Designing a nanobody against a YbjN domain-containing protein

The target, a YbjN domain-containing protein from Erythrobacteraceae: MKNACIGLALAAIAAPSLAQDQAMVSAEDPEGLVAALDMAGYDPELGTDAAGDPKITLDIGGRSAGLFFYGCDETTNDGCDSVQFSIGFDRAKPWTADEAIQLSTRFRYAAVSLDDEGDPFLTWDVVTGEGIPTKVFLRSVLAFTSVVEDAENIIFAEERAEEGE

The starting binder, a 123-residue nanobody: EVQLVESGGGLVQPGGSLRLSCAASGFTFSYYGMSWVRQAPGKGLEWVAVISTRGKFIDYVDSVKGRFTISRDNAKKSLYLQMNSLRAEDTAVYYCARLQRGFWRPTLAIDVRGQGTLVTVSS

The site is largely acidic. It includes a target loop carrying Asp90, Arg91 and Ala92, a patch formed by Asp115, Glu117 and Asp119, and a helix bearing Glu159, Glu162 and Glu163. Target Arg63, Phe121 and Phe156 also line it. From here on, residues belong to the binder unless marked as the target's, and numbering runs sequentially along each chain, without an antibody scheme.

All structures, and all gains, losses and neutral effects, are computational estimates rather than measurements. Each mutant is made from the running best and compared with it.

Q: What is the predicted binding consequence of Y31W?

A: Reduced binding. In CDR1, Tyr31 rests against target Ala92, Glu159 and Glu163 and hydrogen-bonds to target Glu162. Tryptophan is bulkier and lacks the hydroxyl, which may matter, but the mutant cannot be placed reliably enough to tell.

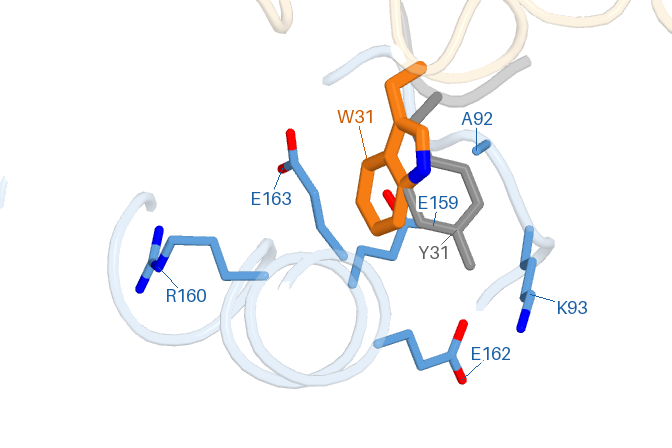
Y31W near target Ala92, Glu159, Glu162 and Glu163, with the old side chain gray, the new one orange and target residues blue. Dashes in these pictures mark polar contacts in a single prediction; a bond that most other predictions lack is treated as absent in the text.

Q: If the running best acquires S30R+G102E, which way is binding expected to move?

A: Downward, most likely. Ser30 only grazes target Ala92, while Gly102 in CDR3 makes a backbone-to-backbone hydrogen bond with target Asp90. A glutamate beside that aspartate could be repelled, but the new pose is uncertain and neither substitution is isolated.

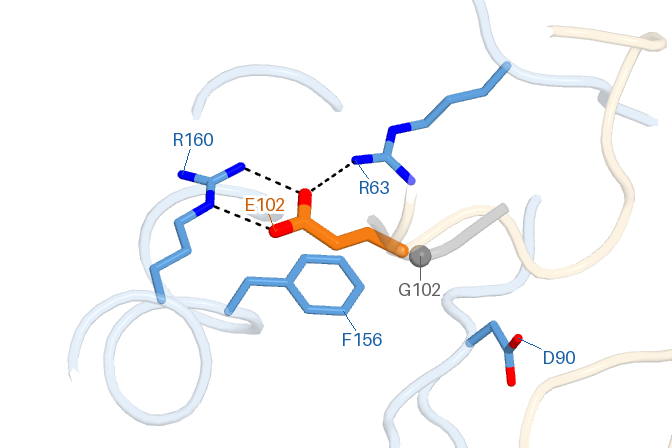
G102E with target Arg63, Asp90, Phe156 and Arg160.

Q: For F27I+Y31D, what is the direction of any computed change in binding?

A: Downward: predicted binding deteriorates. Phe27 has only marginal contact with target Glu163. Aspartate at position 31 removes the ring and brings negative charge toward the target's helix glutamates. That is a plausible cause, though no dependable pose supports it and F27I may contribute.

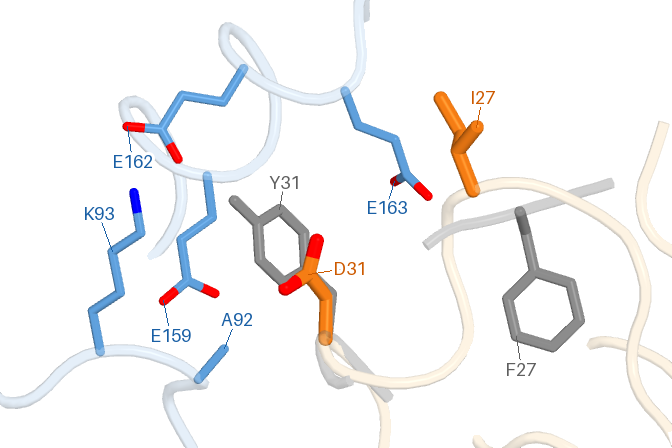
F27I+Y31D laid onto the earlier design's pose, with target Ala92, Glu159, Glu162 and Glu163.

Q: Is T28K predicted to be favourable or unfavourable for binding?

A: Favourable, and it is carried forward. Thr28 lies against target Glu163 and bonds to it through its own backbone. Lys28 keeps the packing and instead hydrogen-bonds to the backbone of target Glu162. Its positive charge probably suits the acidic helix, although no salt bridge appears. Arg101 also shifts, leaving target Phe156 and Glu165 for target Glu159.

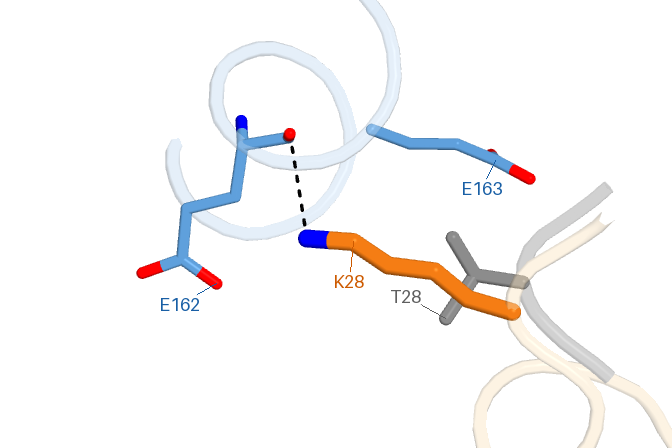
T28K beside target Glu162 and Glu163.

Q: What consequence does T53H have for modelled binding?

A: It becomes much weaker. Thr53 in CDR2 nestles against target Asp90, hydrogen-bonds to it through both backbone and side chain, and also bonds to the backbone of target Arg91. A histidine ring probably cannot reproduce this compact arrangement, though the mutant yields no trustworthy pose.

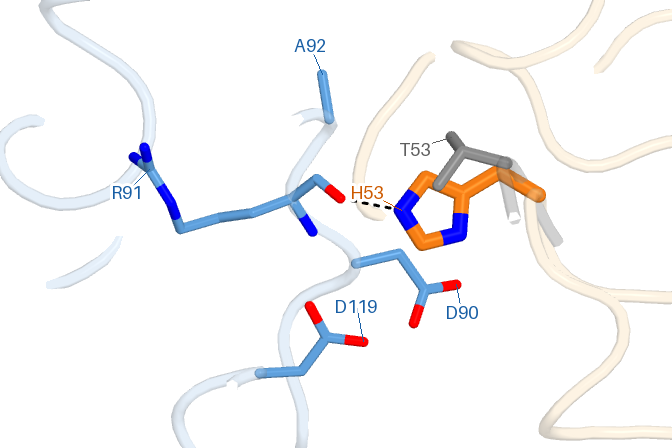
T53H with target Asp90, Arg91, Ala92 and Asp119.

Q: In brief, what does K28R do to predicted binding?

A: It reduces it. Lys28 contacts target Glu162 and Glu163, while the arginine mutant's placement is unresolved. Both side chains are positive, so charge alone seems insufficient to explain the preference here.

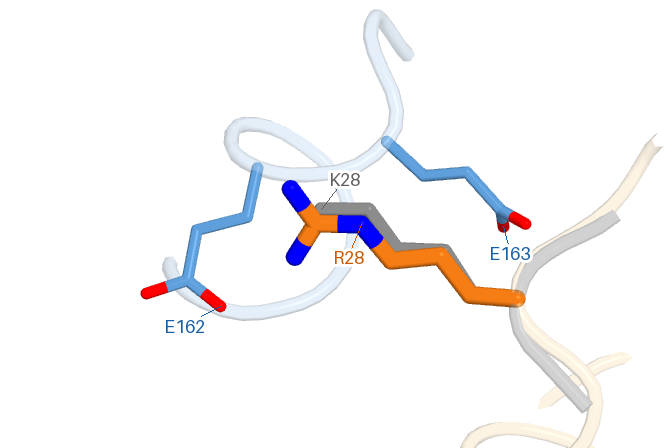
K28R beside target Glu162 and Glu163.

Q: Suppose the running best acquires F57Y+F103N. Where would predicted binding move?

A: Upward, most likely, and both substitutions are kept. Phe57 has no lasting contact, whereas Tyr57 hydrogen-bonds to target Asp115. Phe103 packs against target Arg63, Ile87, Phe89 and Glu152, while Asn103 only brushes the surface. Nearby, Arg101 gains a backbone hydrogen bond to target Arg63 and trades packing on target Glu159 for Phe156. The new bonds may outweigh the lost packing, but neither substitution can be credited alone.

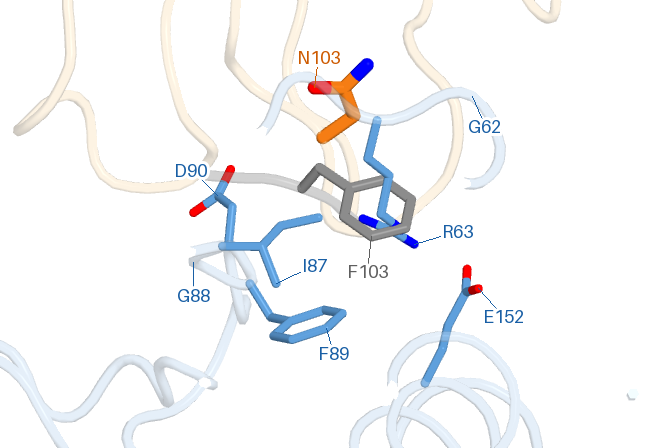
F103N with target Arg63, Ile87, Phe89 and Glu152.

Q: In which direction, if any, does T53R change computed binding?

A: Sharply downward. Thr53 again sits bonded to target Asp90 and Arg91, and its replacement gives no reliable complex. Arginine would complement the aspartate's charge, so the result suggests that fit matters more than charge here.

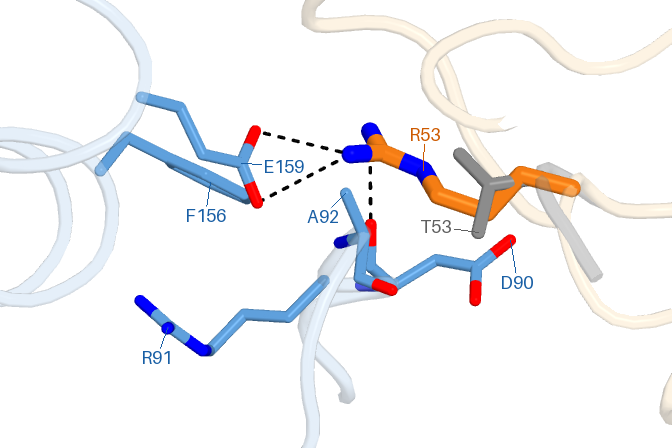
T53R with target Asp90, Arg91, Phe156 and Glu159.

Q: Is Y32R favourable or unfavourable for modelled binding?

A: Favourable, and it joins the running best. Tyr32 packs against and hydrogen-bonds to target Glu163, yet Arg32 holds no steady contact. Elsewhere, Arg101 gains a salt bridge with target Glu159 and Gly102 loses a backbone bond to target Arg63. The direct contacts do not explain the gain; longer-range attraction to the acidic helix is one possibility.

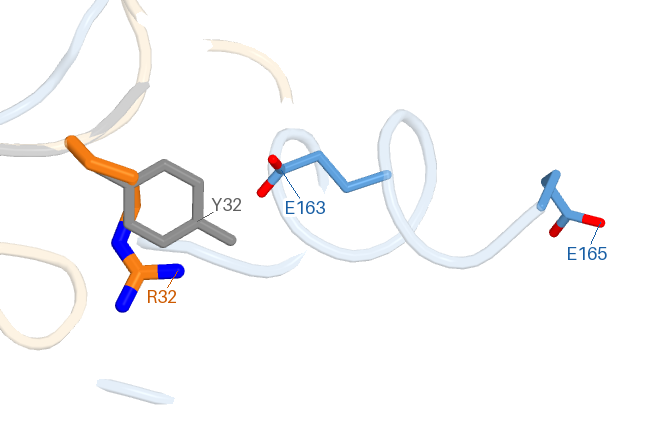
Y32R with target Glu163 and Glu165.

Q: What effect is Y31W+T53G expected to have on binding?

A: Predicted binding becomes much weaker. Trp31 keeps the tyrosine's packing partners but loses the hydrogen bond to target Glu162. Gly53 retains only the backbone bond to target Asp90, and Arg54 stops packing against target Pro94 and Glu117. Y31W alone was a smaller setback on an earlier design, suggesting that removing the threonine side chain adds to the cost.

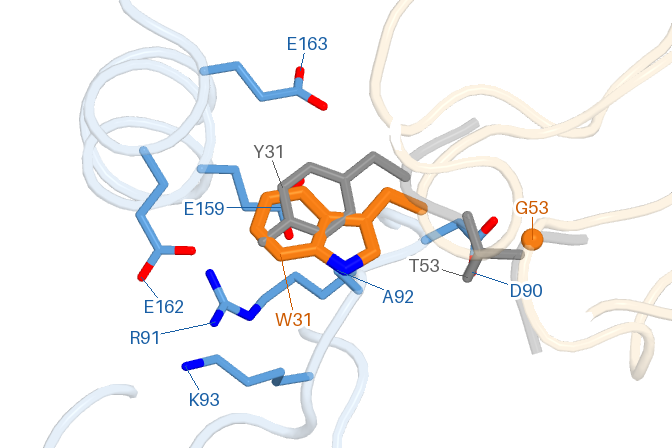
Y31W+T53G with target Asp90, Arg91, Ala92 and Glu162.

Q: How would you summarise the computed effect of N103Q on binding?

A: Essentially unaltered, so Asn103 stays. The asparagine lightly touches target Arg63 and Asp90, while the longer glutamine hydrogen-bonds to the backbone of target Ser64. An added bond need not help, perhaps because it replaces one with water.

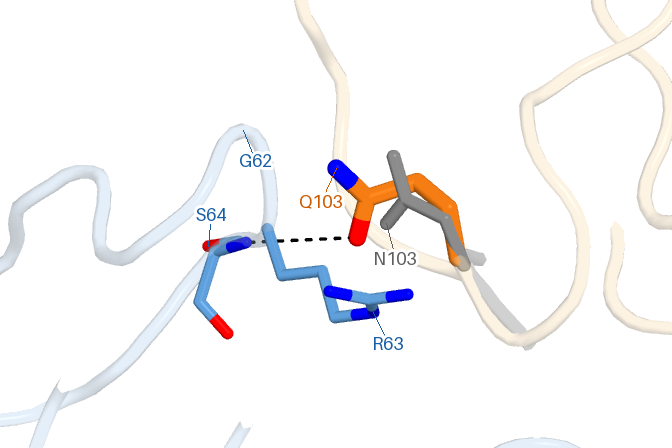
N103Q with target Gly62, Arg63 and Ser64.

Q: If the present running best acquires T53H, which way would modelled binding move?

A: Far downward, as before. This time a pose is available: His53 touches target Asp90 and Arg91 and keeps the bond to the latter's backbone, but its hydrogen bonding to Asp90 is gone. Arg54 also loses its packing against target Pro94 and Glu117. The ring appears to unsettle the neighbouring part of CDR2 as well.

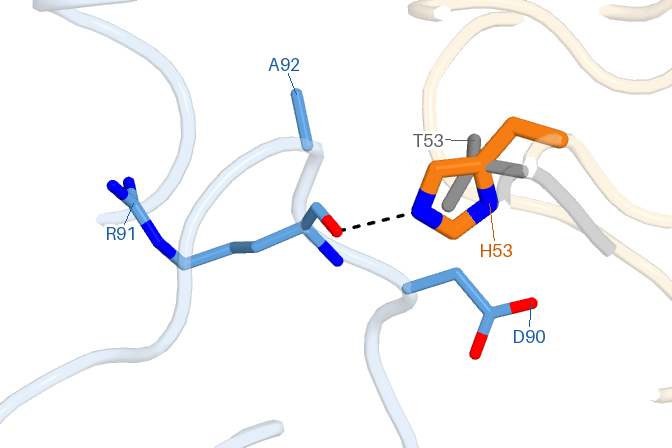
T53H with target Asp90, Arg91 and Ala92.

Q: For G102R, what is the direction of any predicted change in binding?

A: Downward. Arg102 bonds to the backbone of target Gly62, but the glycine's backbone pairing with target Asp90 disappears. Arg101 also loses its bond to target Arg63 and its salt bridge with target Glu159. Gains elsewhere, including a salt bridge from Arg32 to target Glu163, apparently do not compensate.

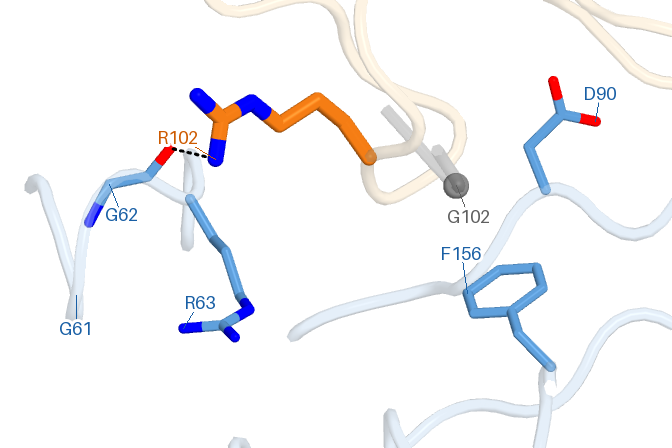
G102R with target Gly62, Arg63 and Asp90.

Q: Is K28T+S52K computed to be favourable or unfavourable for binding?

A: Favourable, and the pair is carried forward. Ser52 scarcely reaches target Asp90, whereas Lys52 packs against it and forms salt bridges with target Asp115, Glu117 and Asp119. Lys56 and Tyr57 give up their bonds to target Asp115. The restored Thr28 adds a side-chain hydrogen bond to target Glu163, and Trp104 gains contacts with target Gly88 and Phe121. A lysine amid the acidic patch is an appealing explanation, but S52K is not tested alone.

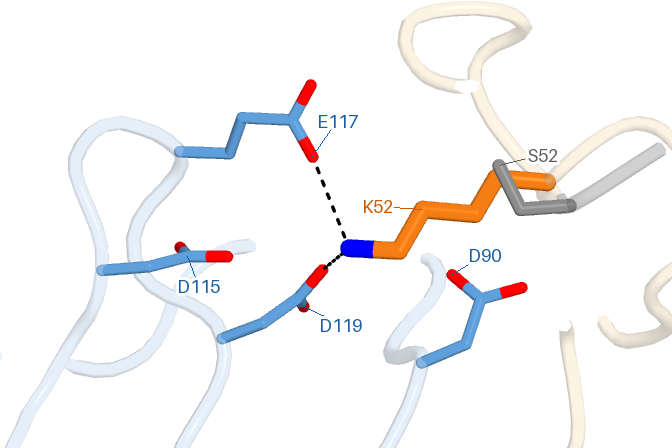
S52K with target Asp90, Asp115, Glu117 and Asp119.

Q: What consequence does G33K+G102W have for predicted binding?

A: It becomes much weaker. Gly33 just touches target Asp90, and Gly102 pairs with that residue's backbone. Large side chains may crowd this close approach, but there is no credible pose to inspect, and their effects cannot be separated.

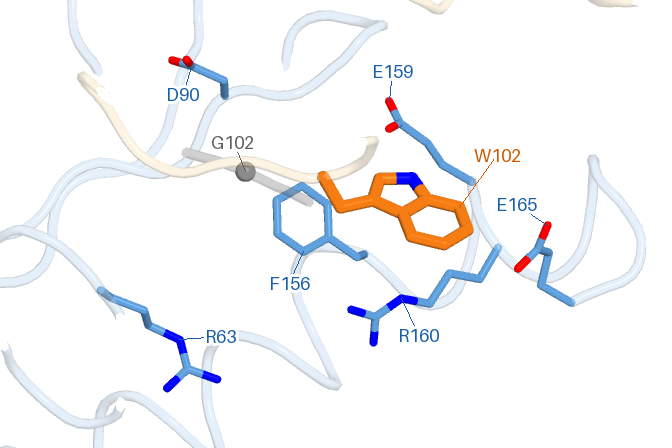
G102W with target Arg63, Asp90, Phe156 and Glu159.

Q: What is the modelled binding consequence of G33I?

A: Greatly reduced binding. Ile33 packs against target Asp90, which the glycine only skims, yet Lys52 loses its salt bridge with target Asp115 and Trp104 its bond to the backbone of target Gly88. The added bulk seems to displace more useful contacts.

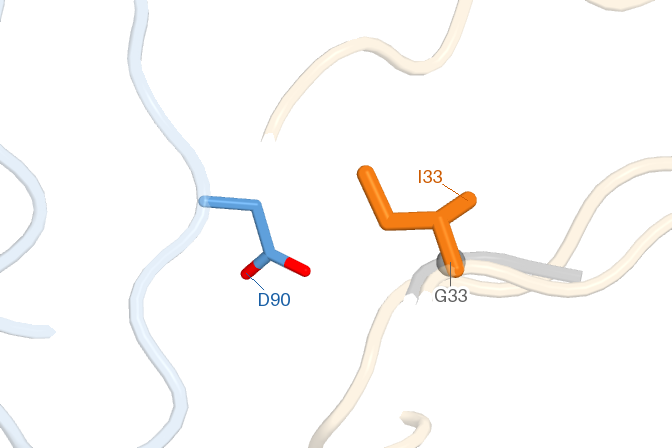
G33I beside target Asp90.

Q: Were the running best to acquire R54V, where would computed binding go?

A: Steeply downward, most likely. Arg54 forms a salt bridge with target Asp119, bonds to the backbones of target Arg91 and Glu117, and lies against target Pro94 and Glu117. Val54 merely grazes target Ala92, presumably lacking the reach, charge and hydrogen-bond donors to do more.

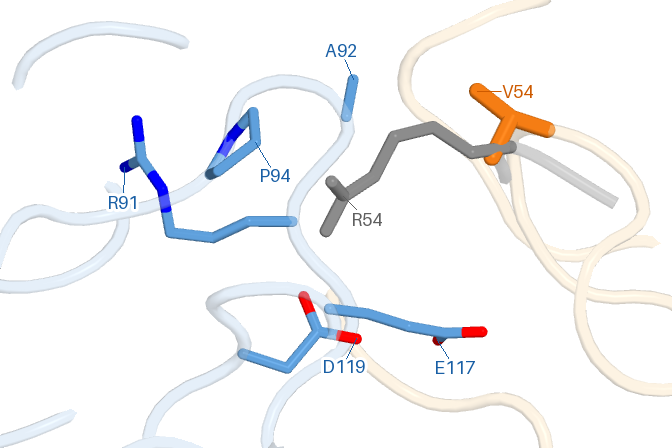
R54V with target Arg91, Pro94, Glu117 and Asp119.

The overall best design carries Y32R+S52K+F57Y+F103N, with position 28 back at threonine. It is predicted to bind far better than the start, and its interface is modelled with confidence.

Its sequence: EVQLVESGGGLVQPGGSLRLSCAASGFTFSYRGMSWVRQAPGKGLEWVAVIKTRGKYIDYVDSVKGRFTISRDNAKKSLYLQMNSLRAEDTAVYYCARLQRGNWRPTLAIDVRGQGTLVTVSS

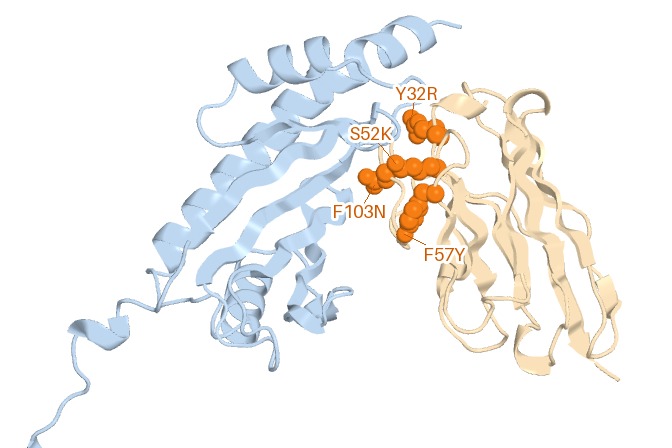
The whole final complex, with the target pale blue, the binder pale orange and the side chains that differ from the start as orange spheres.

The predictions favour a binder that fits closely around target Asp90 and offers positive charge to the neighbouring acids. CDR2 is central: Lys52 and Arg54 provide long, basic side chains for the target's Asp115, Glu117 and Asp119 patch, while position 53 prefers the small, hydrogen-bonding threonine over histidine or arginine. Glycine is favoured at positions 33 and 102, probably because it lets the backbone come close.

Along the target helix, the models favour Tyr31 for its ring and hydroxyl, threonine or lysine at position 28, and arginine at position 32 despite its lack of steady contact. Arg101 bridges to target Glu159 and Glu163, and Trp104 rests against target Asp90 and Phe121, though neither is tested by substitution. Tyr57 and Asn103 are supported only as a pair, and glutamine serves about as well at position 103.

The predictions argue against bulk at positions 33, 53 and 102, against losing the reach and charge of Arg54 and, more tentatively, against new acidic side chains facing this acidic site. Positive charge is favoured only where it appears to fit without disturbing the hydrogen bonds around target Asp90.